The target is putative protein P2 from Acyrthosiphon pisum secondary endosymbiont phage 1: MRIGIFKHLKEMNNWRKTVYKKSPIEIVQALLAQGLTQSEIEANTGIKQPSISRILTGKNKDPRISTMVALEKLYLELATNSFSTSRLNKSKAK

The starting antibody Fv, with each chain numbered sequentially: VH: QVQLQESGPGLVKPSQTLSLTCSFSGFSLSTSGAGVGWIRQPSGKGLEWLAHIFWDDRKRYNPSLKSRLTISKDTSKNQVSLKITSVTAADTAVYFCARTTGTNPGYDSWGQGTLVTVSS VL: DIQMTQSTSSLSASVGDRVTITCRASQSINGALNWYQQKPGKAVKLLIYWADKLESGVPSRFSGSGSGTDYTLTISSLQQEDFATYFCQQTNDYPYTFGQGTKLEIK

Co-folded model of the target and the binder:
Amino acid sequence: MRIGIFKHLKEMNNWRKTVYKKSPIEIVQALLAQGLTQSEIEANTGIKQPSISRILTGKNKDPRISTMVALEKLYLELATNSFSTSRLNKSKAK
Amino acid sequence: QVQLQESGPGLVKPSQTLSLTCSFSGFSLSTSGAGVGWIRQPSGKGLEWLAHIFWDDRKRYNPSLKSRLTISKDTSKNQVSLKITSVTAADTAVYFCARTTGTNPGYDSWGQGTLVTVSS
Amino acid sequence: DIQMTQSTSSLSASVGDRVTITCRASQSINGALNWYQQKPGKAVKLLIYWADKLESGVPSRFSGSGSGTDYTLTISSLQQEDFATYFCQQTNDYPYTFGQGTKLEIK
């Protein structure tokens, strides 16, 4: 399933701009609606909880593109039923 | 046409285990982001959130009752169950199940509720 | 646990009135607030999510606002069918706690 990270990131960014148009707040809200906590978002993306909170409160309206790509990637994994910590562990065993 | 319906014993004696079932239609717990929660309301009182189960079997419990609560699902039967052990009169309430779609955090469809009375 | 407080337990109003119901969180909830309507004999109805987003099928006379710890539900022109009990709920952190409710009664 692995696509080149660079190619995948660019493809996701184009999709966001042309098809899927959520603001930074809306992406974090969507992750929380899927039942993740801010701590779980941090664990799966590396984005620190204070940074997530600044997006949610509107104190950071323009997060770095790498932050947005990581959040959008996590959302797509949940929305397409591909998210699993068990799956991450299985891929390491290979 | 989403529908949820609670079923339970009506009357339970103190110290016993309360078992509740939520049967639903019009959605599936196989859908990413979908979830079902349990909320209760003692007579004349507010709502108390109890537990929630997600499509991927993640479970969340109210920590004030956590040691007494068990939530589970049977996706093929469109059912979610809640067990509450060691019940007391404080567990007398109307019990609701409700769903989340994963598109927003709200419980957007609720059952009508089932009354459970804990009495000797 | 995040405590949710609805300072008014009962409120009297007339059809046509503008009504505001308040909800305060014990700590910031980052806009993660829902509003529900409960009537006897009816299923509980979601009105508002994420503090200010109107649920599909809910009349536009309902609106929500607020940030941080302070949130409000407004009914711009009260209708006969709006007499009910209203609950707020936070979803910023588990457990997903509710306010104790505000009963809206006919004056």

All structures and effects on binding described here are computed predictions, not measurements.

## Trial 1: Light 30

Light N30→D, in CDR-L1, is predicted to be strongly beneficial. The asparagine rests against target L56 and T57. Aspartate, nearly the same shape but charged, keeps those contacts and adds hydrogen bonds to target Q38 and S53. Engaging this polar patch probably explains the gain, and the substitution is kept.

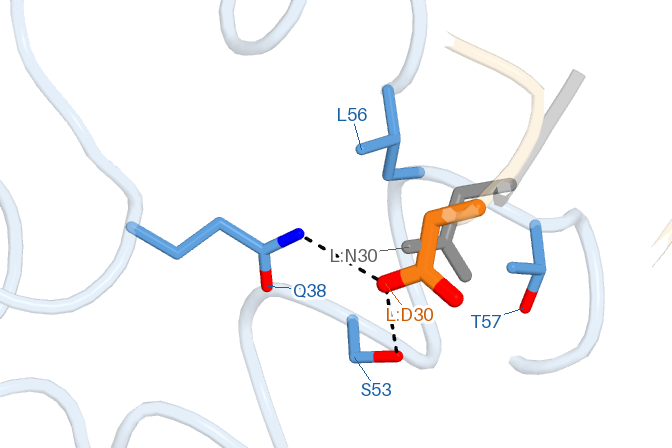
Light N30→D beside target Q38, S53, L56 and T57, with the old side chain gray, the new one orange and target residues blue. The close-ups each come from a single predicted structure, whose polar contacts are dashed; some don't hold up in repeat predictions, and the text doesn't count them.

## Trial 2: Heavy 33 and 56

Heavy G33→L/D56→Y, in CDR-H1 and CDR-H2, leaves predicted affinity about level with the best design so far. The leucine retains glycine's backbone hydrogen bond to target Q34 and packs against target T18 and Q34. The tyrosine, replacing an aspartate with no stable contact, reaches target L78 and bonds to the Q34 backbone. However, the pose shifts and heavy R58 loses its own bond to that backbone, so gains and losses may cancel. Neither substitution is kept.

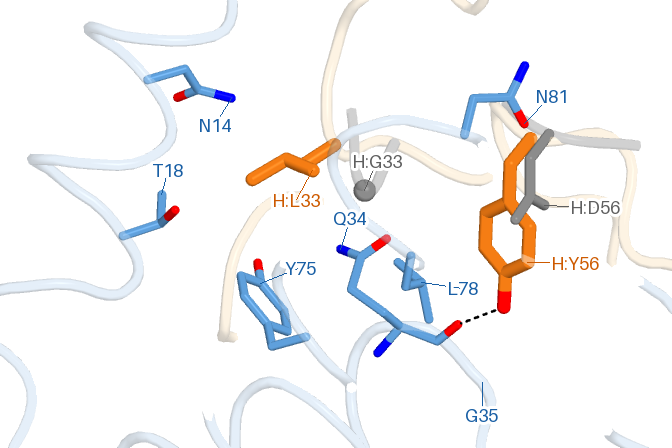
Heavy G33→L/D56→Y with target T18, Q34 and L78, the old binder overlaid on the new pose.

## Trial 3: Heavy 32 and 104, light 96

Heavy S32→F/N104→S with light Y96→R slightly outperforms the best design so far in silico. In CDR-H1, serine's hydrogen bonds to the backbone of target L78 and A79 give way to a ring lying against target Q34, Y75, L78 and A79, a largely nonpolar surface. Before and after, heavy 104 in CDR-H3 only grazes target A33, as light 96 in CDR-L3 does target L32 and G35. The ring is a plausible contributor, but its effect is not isolated here. All three carry forward.

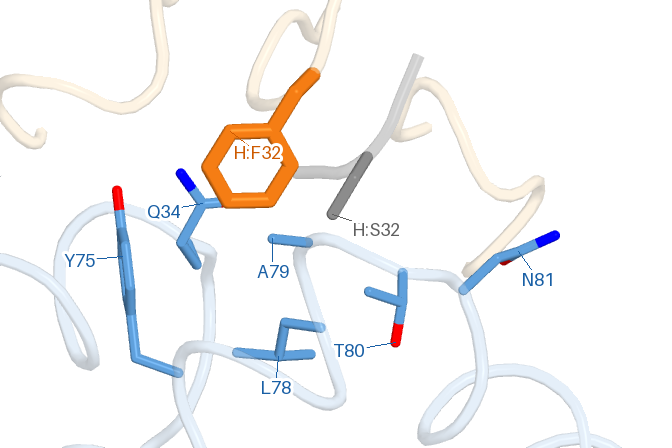
Heavy S32→F with target Q34, Y75, L78 and A79.

## Trial 4: Heavy 32 and 54, light 92

Heavy F32→I/F54→Y with light N92→T is predicted to be neutral. Of the phenylalanine's partners, isoleucine retains only target A79, while the CDR-H2 tyrosine covers target Q34 and G35 as its predecessor does. In CDR-L3, threonine gives up asparagine's hydrogen bond to target Q38. New packing elsewhere, including heavy P105 on target A33, may compensate. The set is dropped.

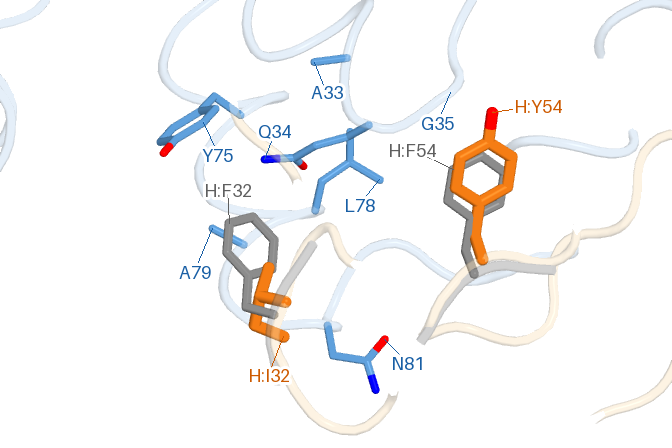
Heavy F32→I/F54→Y with target Q34, G35, Y75, L78 and A79.

## Trial 5: Light 96

With light R96→Q, predicted affinity hardly moves. Arginine only brushes target L32 and G35, and glutamine makes no lasting contact, suggesting that the positive charge matters little here. Arginine stays.

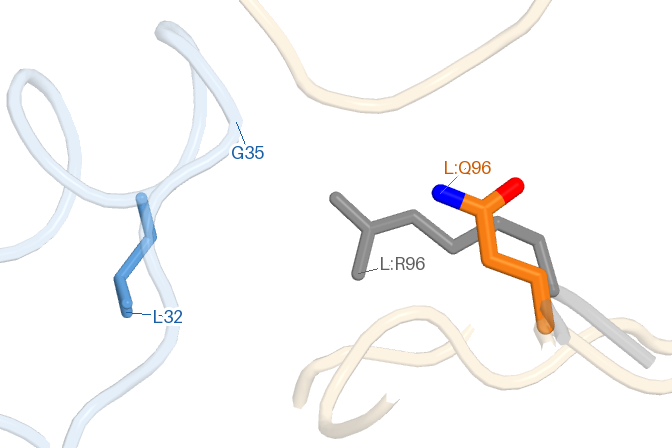
Light R96→Q with target L32 and G35.

## Trial 6: Heavy 58, light 92

Heavy R58→E with light N92→E is strongly disfavored by the calculation. In the best design so far, the CDR-H2 arginine hydrogen bonds to the backbone of target Q34, and the asparagine to target Q38. The variant cannot be placed reliably on the target, so its contacts are unknown. A charged glutamate cannot donate a hydrogen bond to a backbone carbonyl, which may be the trouble, but either substitution could be responsible. Both are discarded.

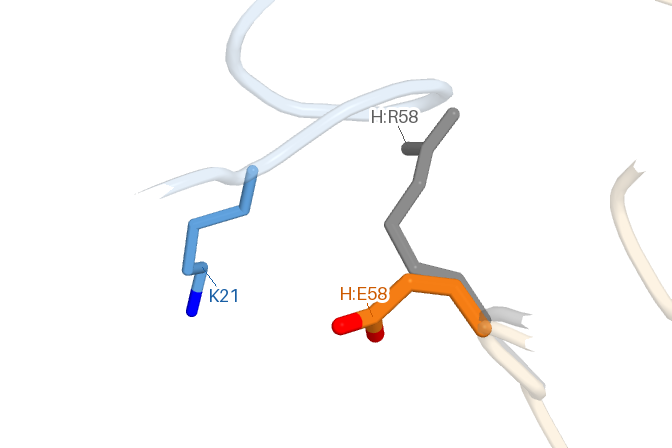
Heavy R58→E with target K21, the old binder overlaid on the new pose.

## Trial 7: Heavy 56, 58 and 103

Heavy D56→L/R58→H/T103→W underperforms in silico. Leucine and tryptophan replace residues at the fringe of the interface, the first reaching target F83 and T85, the second target W15, K22, A30 and Y75 from CDR-H3. Histidine lies against target T85 and L88 but lacks arginine's bond to the Q34 backbone. The added packing may not repay that loss, though the three effects cannot be separated. None is retained.

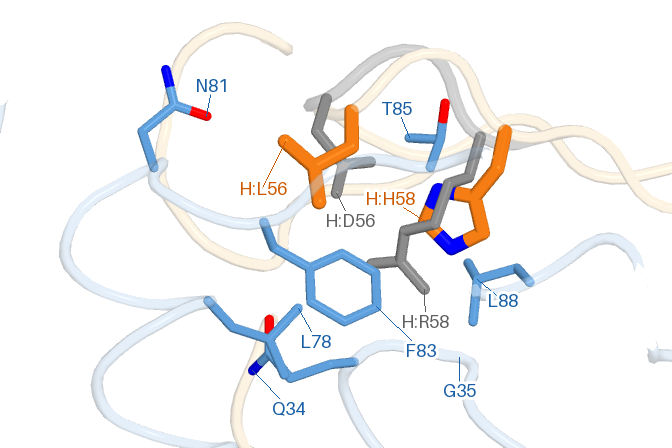
Heavy D56→L/R58→H with target Q34, F83, T85 and L88.

## Trial 8: Heavy 54, light 50 and 94

For heavy F54→Y with light W50→Y/Y94→H, predicted affinity decreases sharply. In CDR-L2, tryptophan spans target Q29, L32 and L56, whereas the smaller tyrosine reaches only Q29, adding a bond to its backbone. In CDR-L3, histidine preserves the hydrogen bond to the target G35 backbone but loses packing against G35 and T37. Heavy Y54 keeps the old contacts and also appears in the neutral trial 4, so the shrunken light chain rings are the likelier cause. All three are dropped.

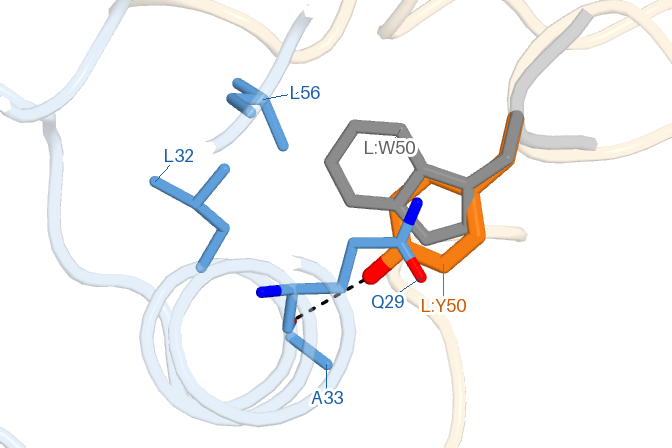
Light W50→Y with target Q29, L32, A33 and L56.

## Trial 9: Heavy 54 and 102

Heavy F54→A/G102→S is neither favored nor disfavored by the calculation. Alanine gives up the ring's contact with target Q34 and G35, and serine in CDR-H3 loses glycine's backbone hydrogen bond to target Q34. Both interactions seem dispensable, perhaps helped by heavy P105 settling against target A33. The pair is not adopted.

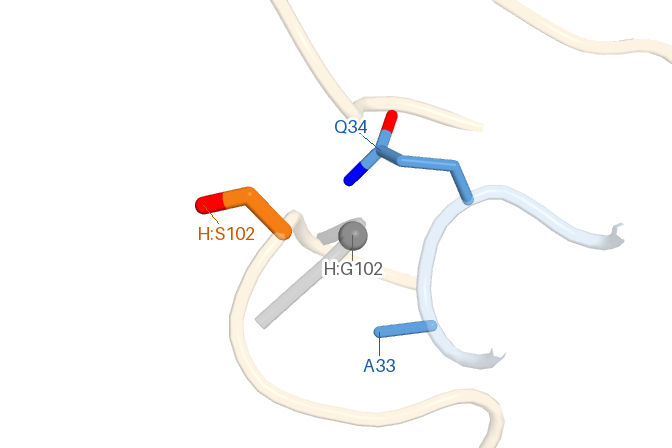
Heavy G102→S with target A33 and Q34.

## Trial 10: Heavy 60 and 103

Heavy R60→K/T103→Y roughly matches the best design so far in silico. In CDR-H2, lysine maintains arginine's salt bridge with target E40 but not its bond to the G35 backbone. Tyrosine reaches target W15, where threonine only skims A33. The charge may be what counts at heavy 60, or the new packing may offset a loss. Neither carries forward.

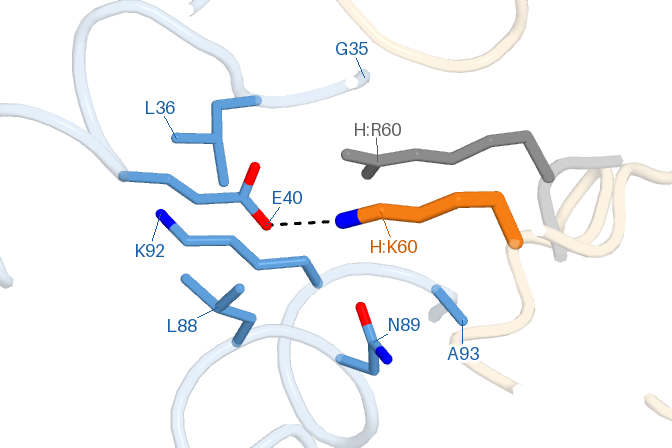
Heavy R60→K with target G35, L36 and E40.

## Trial 11: Heavy 103, light 32

With heavy T103→E and light A32→V, predicted affinity increases slightly. Glutamate, like threonine, makes only glancing contact with target A33. In CDR-L1, valine just reaches target L32 and L56, where alanine has no consistent partner. Nearby, heavy P105 gains packing on target A33, while heavy G102 loses its bond to target Q34 and light W50 its contact with target L56. These contacts do not clearly explain the gain. Both substitutions are kept.

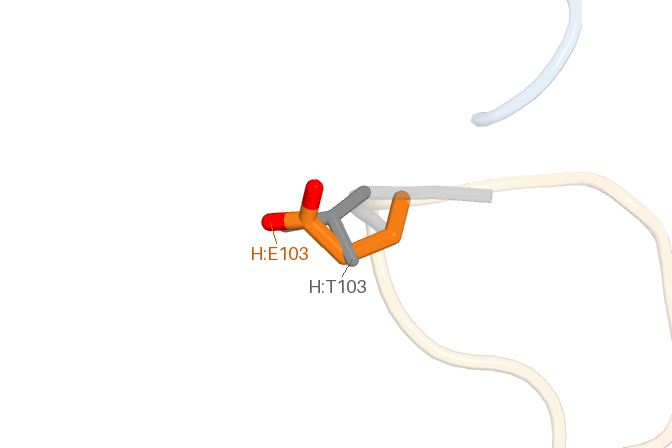
Heavy T103→E, with no target residue close enough to be drawn.

## Trial 12: Light 30

Light D30→H is predicted to be neutral. Histidine loses aspartate's hydrogen bonds and its contacts with target L56 and T57, packing against target Q38 and S53 instead. Negative charge therefore seems unnecessary. What aspartate and histidine share, and asparagine lacks, is contact with target Q38, although new bonds from heavy S30 to target T85 and S86 may also compensate. Aspartate stays.

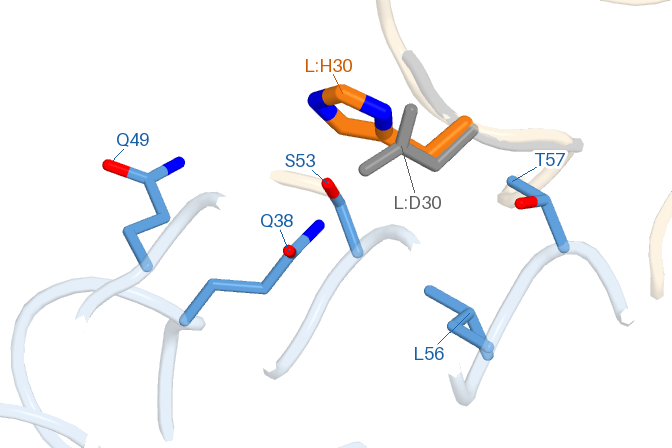
Light D30→H with target Q38, S53, L56 and T57.

## Trial 13: Heavy 32

The reversion heavy F32→S leaves predicted affinity essentially unchanged. The ring's broad packing is replaced by a hydrogen bond to the backbone of target A79, and heavy W55 picks up contact with that residue. This patch apparently accepts either arrangement, a caution against crediting phenylalanine alone for trial 3. The reversion is not kept.

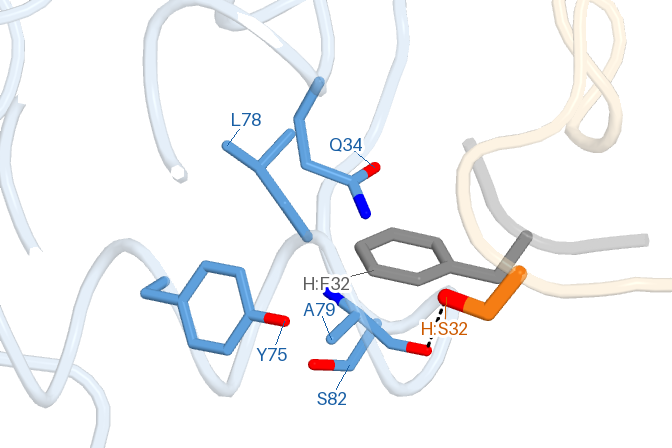
Heavy F32→S with target Q34, Y75, L78 and A79.

## Trial 14: Heavy 32 and 104, light 30

Heavy F32→S/S104→N with light D30→N is predicted to be deleterious. Serine trades the ring's wider packing for a bond to the target L78 backbone while still touching A79, and heavy 104 remains at the edge of target A33. Light N30 holds on to target S53, L56 and T57 but loses the bond to Q38. Given trials 1 and 13, that loss is the likeliest cause, though heavy 104 is never tested alone. The reversions are discarded.

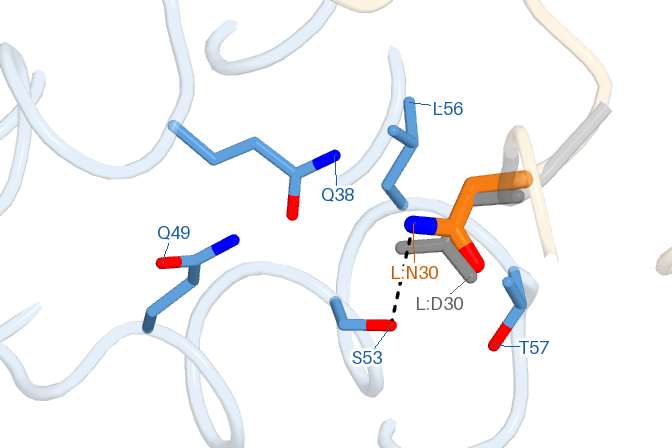
Light D30→N with target Q38, S53, L56 and T57.

## What the predictions favor

The overall best design comes from trial 11 and far outperforms the start in silico. It carries heavy S32→F/T103→E/N104→S and light N30→D/A32→V/Y96→R.

Its sequence is: VH: QVQLQESGPGLVKPSQTLSLTCSFSGFSLSTFGAGVGWIRQPSGKGLEWLAHIFWDDRKRYNPSLKSRLTISKDTSKNQVSLKITSVTAADTAVYFCARTTGESPGYDSWGQGTLVTVSS VL: DIQMTQSTSSLSASVGDRVTITCRASQSIDGVLNWYQQKPGKAVKLLIYWADKLESGVPSRFSGSGSGTDYTLTISSLQQEDFATYFCQQTNDYPRTFGQGTKLEIK

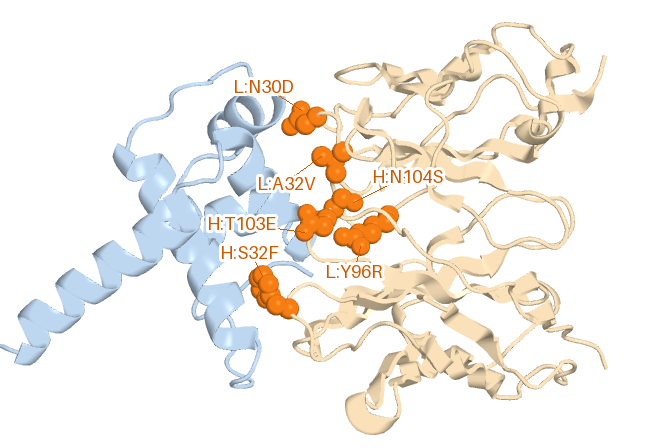
The final complex, with the target pale blue, the binder pale orange and side chains that differ from the start as orange spheres.

The clearest predicted preference is for a side chain at light 30 that engages target Q38 as well as S53. Aspartate does so, histidine fares about as well, and asparagine is disfavored. The predictions also appear to favor large aromatics at light 50 and 94: tryptophan over target Q29 and L32, and tyrosine over target G35 and T37.

On the heavy chain, the favored design places arginine at 58, donating a hydrogen bond to the target Q34 backbone, and a positive charge at 60, facing target E40. As with the light chain aromatics, the evidence comes from combined substitutions and is less certain. Heavy 32, heavy 54 and light 96 are more forgiving.

The calculations argue against introducing glutamate at heavy 58 and light 92 together, shrinking both light chain aromatics, or trading away heavy R58 while adding hydrophobic bulk at the rim. On this target, extra contacts alone do not reliably raise predicted affinity.